The target is an SseB protein N-terminal domain-containing protein from Agrilactobacillus, and the sequence used may be just one domain of it. The binder is a nanobody, numbered sequentially along its chain.

Target: MRVLDFLALIRTLNRQTLFYFETSDKTIIPIVDFKIENEHLVFLTAANQKPRQQWELFVLLQQKELLPHLLYVQEAKQQSQAVFGFRLENGKALVQ

Starting nanobody: EVQLVESGGGVVQPGGSLRLSCVASRIIFSLYNFAWYRQTPGNQRDWLATIASDGGTIYADSVKGRFTVSRDNAKNTVYLQMNSLRPEDTALYYCRDLQLGYWGQGTLVTVSS

Computed backbone of the complex, before any changes:
């Protein structure tokens, strides 16, 4: 999905909602930062770090030039994968 | 079009402090998020800190604890308070309106003994 689409989906979430990546084996890893690679915005993950809150992601990603980027997520130093959405569980947003 | 004008740069010794200002015009200031960046020759601009329209702040790890971003909506001004300055903080400092993407012209900070 585009960064624009992601922002539209999270817009109504609680400001304090914490964001995680959910792996195929159901492990959750904090989303802590992002980087730009070509036309991709890639969420970066790190275990044992504080996950980004909804309001932080909204403020940091709400930049005109970032909105058309395709959203990806990277587990540690593995290849990035496309983000298709998120689900809510116990007040956490689990990006998939 | 939006205009952003930085000021407050200068020469300071290591361990010193400076306060940068960024005055915004032709914008409804209270609705926008602003950020500070810095640039050294030959490198891309590095993000330092962001202040949201509601006053929330976010810092790069490299400056957390030393730099404080703030805003005064009555003066259409964003501030960067820089403490415990180091030679590696020597750079051209820019403010930016994040949503619209406008940049100021920059203010030079030199930290040298």
């Amino acid at each position: 999905m585009r960064v624009l689409d992601f922002l539209a989906l999270i817009r109504t979430l609680n400001r304090q909602t914490l964001f995680y990546f959910e792996t195929s084996d159901k492990t959750i890893i904090p989303i802590v930062d992002f980087k730009i690679e070509n036309e991709h915005l890639v969420f970066l993950t790190a275990a044992n770090q504080k996950p980004r809150q909804q309001w932080e992601l909204f403020v940091l990603l709400q930049q005109k030039e970032l909105l058309p980027h395709l959203l990806y997520v990277q587990e540690a130093k593995q290849q990035s994968q496309a983000v298709f959405g998120f689900r809510l569980e116990n007040g956490k947003a689990l990006v998939q | 079009e939006v205009q952003l004008v930085e000021s407050g740069g200068g020469v300071v010794q290591p361990g010193g402090s400076l306060r940068l200002s960024c005055v915004a015009s032709r914008i409804i200031f209270s609705l926008y998020n602003f950020a500070w960046y810095r640039q050294t020759p030959g490198n891309q601009r590095d993000w330092l800190a962001t202040i949201a329209s509601d006053g929330g702040t976010i810092y790069a790890d490299s400056v957390k604890g030393r730099f404080t971003v703030s805003r005064d909506n009555a003066k259409n001004t964003v501030y960067l308070q820089m403490n415990s300055l180091r030679p590696e903080d020597t750079a051209l400092y820019y403010c930016r309106d994040l949503q619209l993407g406008y940049w100021g012209q920059g203010t030079l900070v030199t930290v040298s003994s």

The target's site combines helical residues W55, E56, V59, L60, K64 and E65 with loop residues R15, R52, Q62 and Q63. All structures and binding effects here are computed predictions, and none is an experimental measurement. Each mutant is built on the current lead, initially the starting nanobody, and compared with it.

Q: The binder's D54, in CDR2, forms a salt bridge with target R15. Could you tell me whether D54→Y improves affinity?

A: No, predicted affinity drops sharply, and no reliable binding pose emerges. Tyrosine is bulky and neutral, so the lost charge pairing is a likely cause.

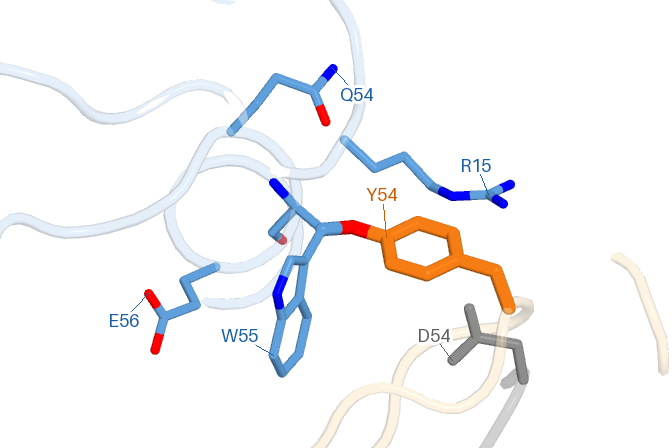
D54→Y beside target R15, Q54, W55 and E56, with the old side chain gray, the new one orange and target residues blue. In every panel, a dashed line is a polar contact in that particular model; some don't hold up in repeat predictions, and the text doesn't count them.

Q: N33, in CDR1, rests against target V59. Is N33→I tolerated without loss of affinity?

A: No, much of the predicted affinity is lost, and the mutant cannot be placed with confidence. A hydrophobic partner sounds suitable for valine, but isoleucine's branched shape may not fit here.

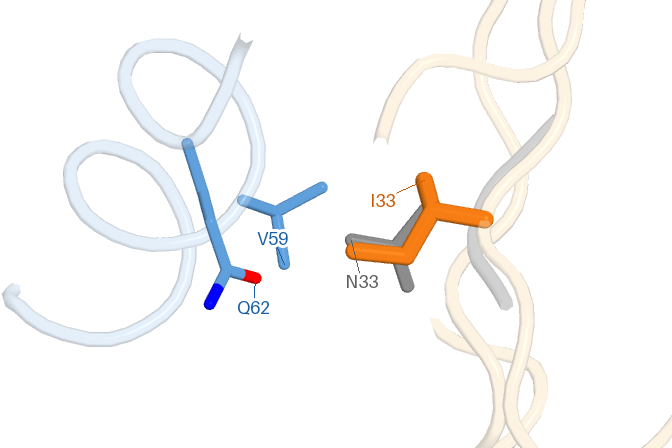
N33→I, overlaid on the earlier pose, with target V59 and Q62.

Q: L100, in CDR3, only grazes target K64. Where does L100→F land relative to the current lead?

A: Far below it in the predictions, with no dependable pose. So faint a contact does not explain the drop; perhaps the aromatic ring disturbs CDR3 itself.

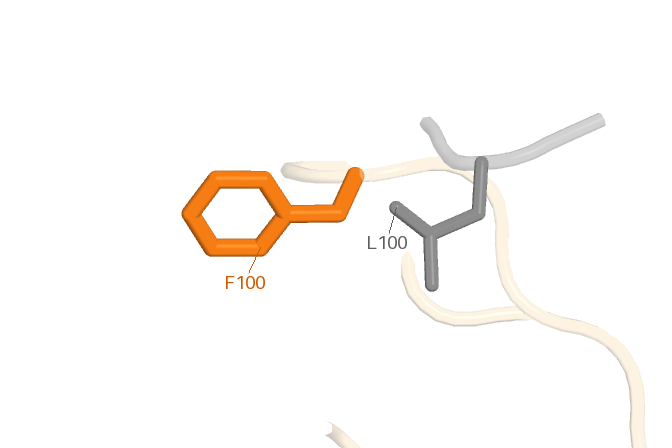
L100→F, with no target residue near enough to show.

Q: Does D54→E, which lengthens the acid paired with target R15, strengthen binding?

A: No, modelled binding gets much weaker and the pose becomes uncertain. Glutamate keeps the negative charge, which suggests that aspartate's shorter reach matters too.

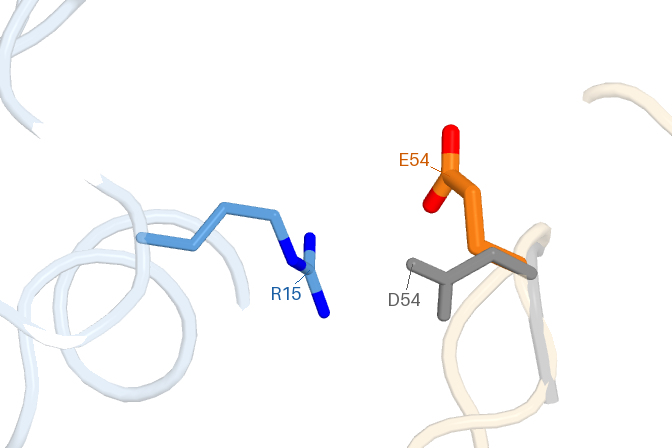
D54→E, overlaid on the earlier pose, with target R15.

Q: Does D54→W, at the same salt bridge with target R15, improve affinity?

A: No, computed affinity falls steeply, again without a trustworthy pose. Aromatic rings can stack against arginine, but this position appears to need a short acid.

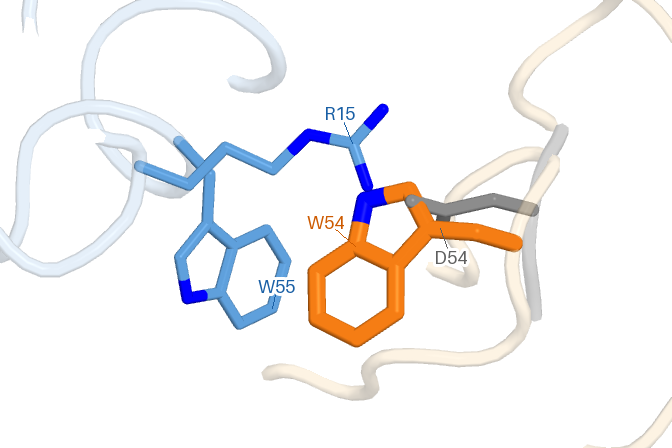
D54→W with target R15 and W55.

Q: Is L100→V, which shrinks the side chain grazing target K64, tolerated?

A: No, the predicted loss is large, and no convincing complex forms. With smaller and larger residues both faring poorly, leucine's particular shape may be what counts.

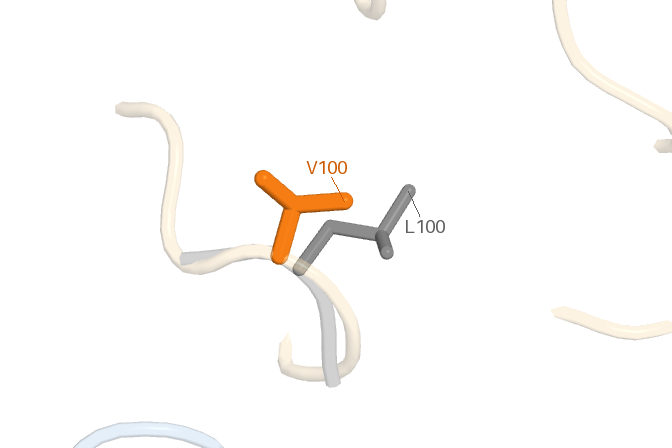
L100→V, overlaid on the earlier pose, with no target residue in range.

Q: L98, in CDR3, lies against target Q63. Where does L98→A land relative to the current lead?

A: Above it in the predictions, so this mutant becomes the current lead. A98 still touches Q63 and adds a backbone-to-backbone hydrogen bond with target K64, while binder Q99 gains a hydrogen bond to target Q62. The smaller side chain probably lets CDR3 settle against this polar stretch.

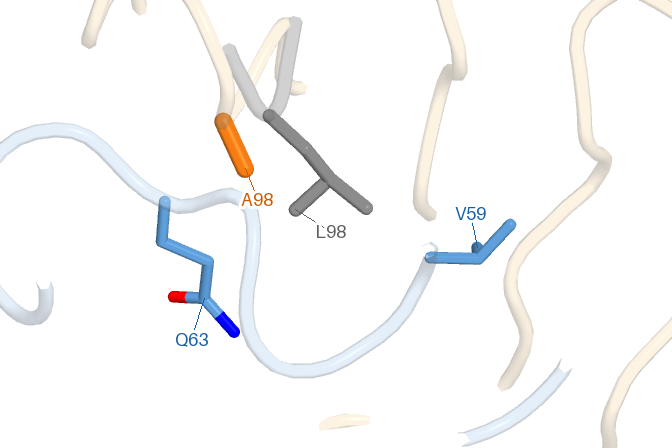
L98→A with target V59 and Q63.

Q: With A98 in place, L100 still only brushes target K64. Does L100→I strengthen binding?

A: No, predicted binding gets weaker. I100 is just as peripheral, but A98 loses its contacts with Q63 and K64. Binder Q99 gives up its hydrogen bond to Q62 and makes a backbone one with K64. Branching next to the backbone may shift the loop.

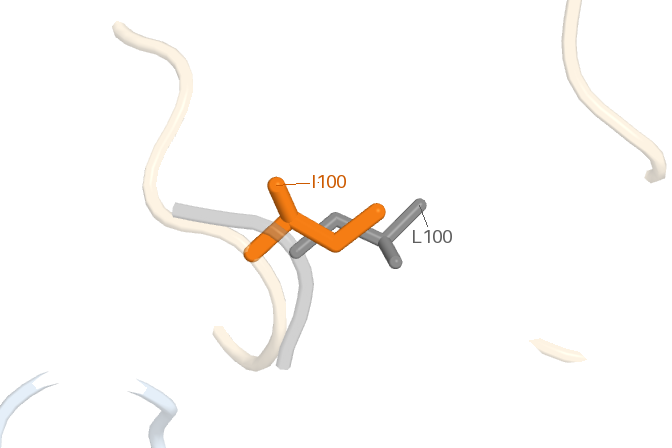
L100→I, with no target residue close enough to draw.

Q: Does L100→F, again replacing the leucine that skims target K64, improve affinity now that A98 is present?

A: No, modelled affinity drops sharply. F100 hardly reaches K64, and A98's contacts with Q63 and K64 disappear, along with the hydrogen bond from binder Q99 to Q62. Position 100 seems to act indirectly, by positioning its neighbours.

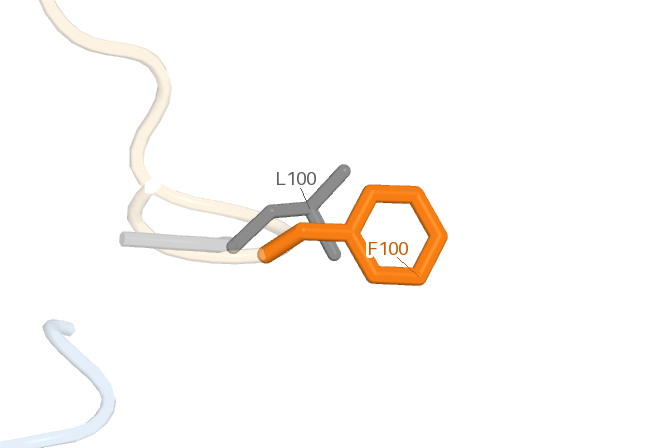
L100→F in the A98 background, with no target residue in range.

Q: R96, in CDR3, forms a salt bridge with target E65. Is R96→G tolerated without loss of affinity?

A: No, the computed loss is large, and the pose is unreliable. Glycine offers no charge to pair with E65 and may also loosen the base of the loop.

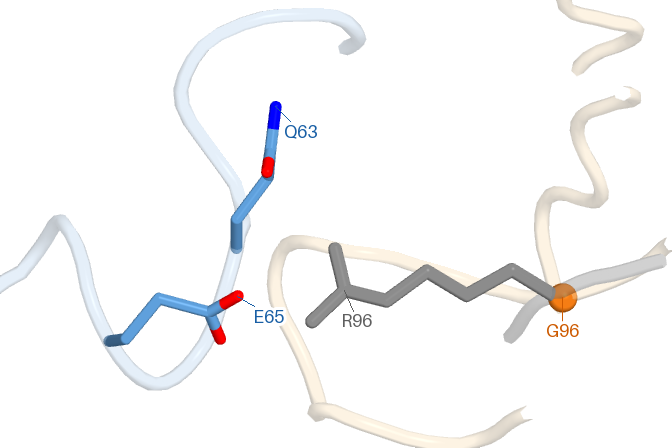
R96→G, overlaid on the earlier pose, with target Q63 and E65.

Q: Q99, in CDR3, lies against target Q62 and hydrogen-bonds to it. Where does Q99→D land?

A: Far below the current lead in the predictions, with no credible pose. Aspartate may be too short to maintain the contact, and its charge could be costly to bury.

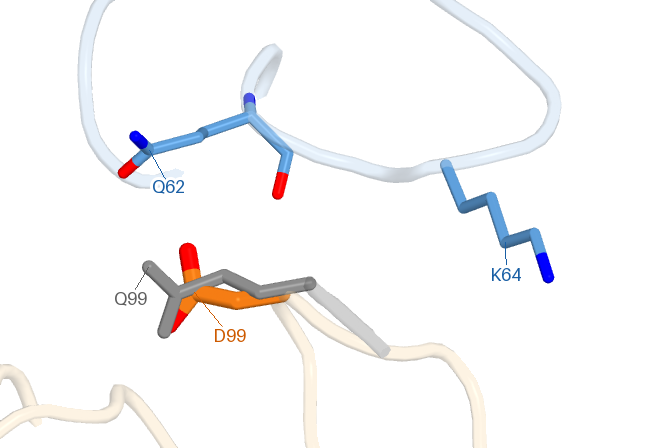
Q99→D, overlaid on the earlier pose, with target Q62 and K64.

Q: Does N33→F, at the CDR1 contact with target V59, strengthen binding?

A: No, binding is expected to be much weaker, and the mutant has no well-defined pose. As with isoleucine, a larger hydrophobic group may crowd a spot better suited to a compact, polar residue.

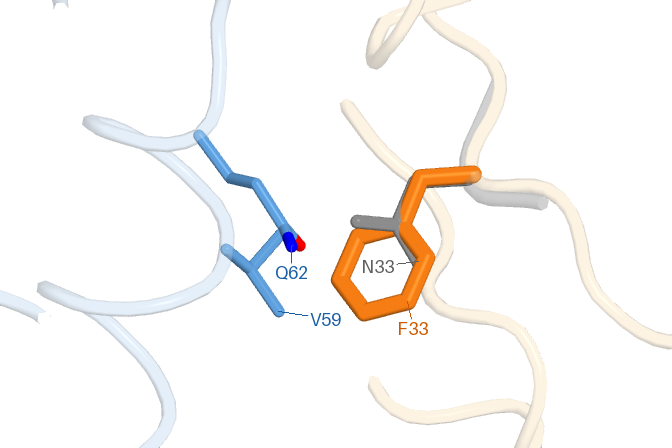
N33→F, overlaid on the earlier pose, with target V59 and Q62.

Q: A52, in CDR2, also touches target V59. Could you tell me whether A52→G improves affinity?

A: No, predicted affinity falls steeply, leaving the pose in doubt. Removing the methyl group probably leaves a gap beside V59 and makes the backbone more flexible.

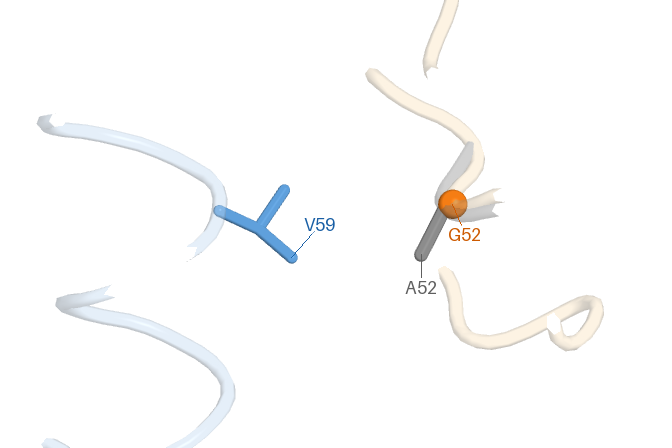
A52→G, overlaid on the earlier pose, with target V59.

Q: G56, in CDR2, makes only glancing contact with target W55. Is G56→Q tolerated?

A: No, some modelled affinity is lost. Q56 does settle against W55, but binder A52 loses its contact with V59. The added side chain may displace CDR2, costing more than it gains.

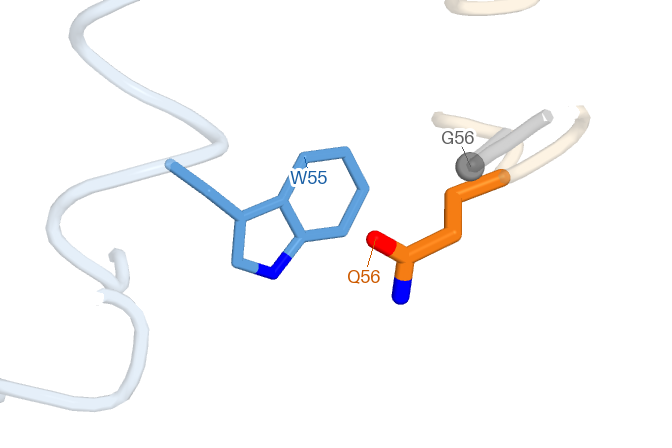
G56→Q with target W55.

Q: Where does Q99→W, replacing the glutamine that touches and hydrogen-bonds to target Q62, land?

A: About on par in the predictions, so the current lead stays. W99 spreads across target Q62, Q63, K64 and L67 and makes a backbone hydrogen bond with K64. However, the D54 salt bridge to R15 is lost, as are A98's contacts with Q63 and K64. The gains and losses appear to cancel.

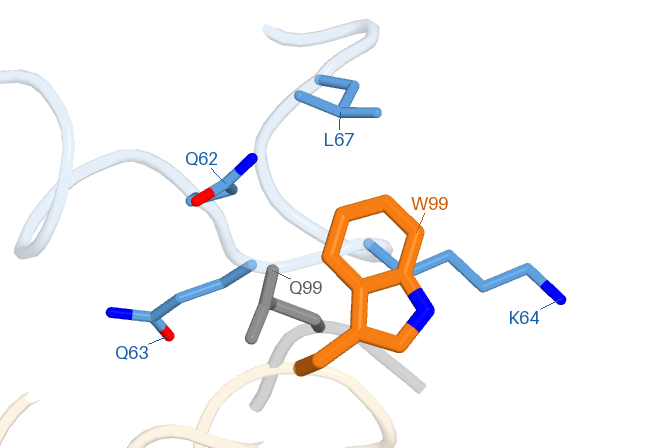
Q99→W with target Q62, Q63, K64 and L67.

Q: Does R96→K, at the salt bridge with target E65, strengthen binding?

A: Yes, it strengthens predicted binding, and the substitution is kept. K96 preserves the salt bridge and hydrogen-bonds to target Q63, while framework Y37 of the binder gains a hydrogen bond to Q63 as well. Lysine's smaller head group may supply the charge while leaving more room around Q63.

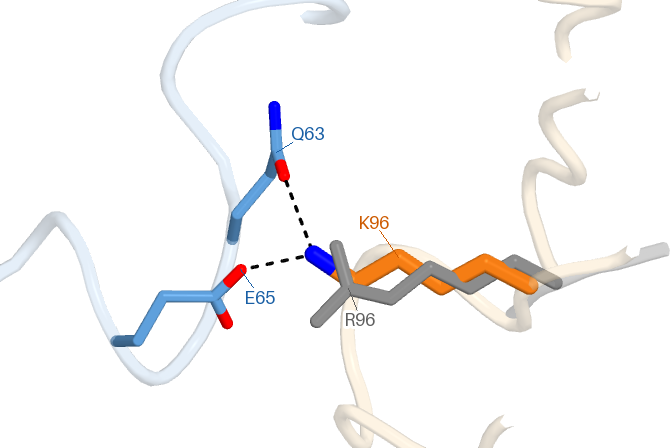
R96→K with target Q63 and E65.

The best design overall carries R96→K/L98→A. It is predicted to bind far better than the starting nanobody, although confidence in its modelled interface is only moderate.

Final nanobody: EVQLVESGGGVVQPGGSLRLSCVASRIIFSLYNFAWYRQTPGNQRDWLATIASDGGTIYADSVKGRFTVSRDNAKNTVYLQMNSLRPEDTALYYCKDAQLGYWGQGTLVTVSS

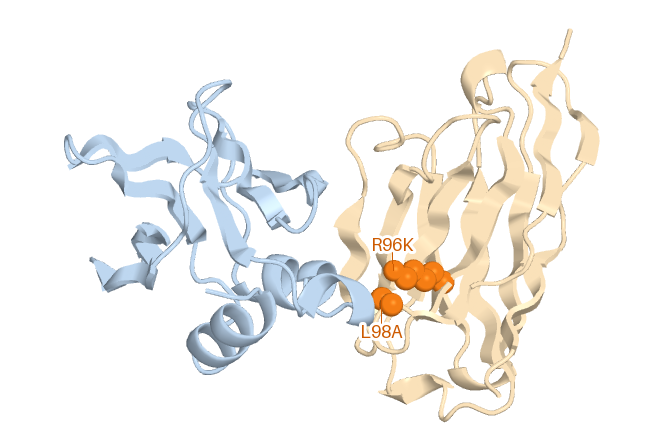
The final complex, with the target pale blue, the binder pale orange and the substituted side chains as orange spheres.

For this target, the predictions favor a close-fitting hydrophobic contact flanked by charge pairs. Binder A52 meets target V59, framework W47 meets L60, and I58 covers W55, E56, V59 and L60, though W47 and I58 were never varied. Target R15 is best served by a short acid at binder position 54, and E65 by a positive charge at 96, preferably lysine.

Around target Q62 and Q63, the models favor a small residue at 98, with hydrogen bonds to Q63 from K96 and Y37. Position 99 takes glutamine, or tryptophan without net gain. They also favor keeping N33, G56 and L100, even though G56 and L100 make little direct contact. The changes to avoid are larger hydrophobic residues at 33, aromatics or glutamate at 54, glycine at 52 or 96, glutamine at 56, aspartate at 99, and valine, isoleucine or phenylalanine at 100.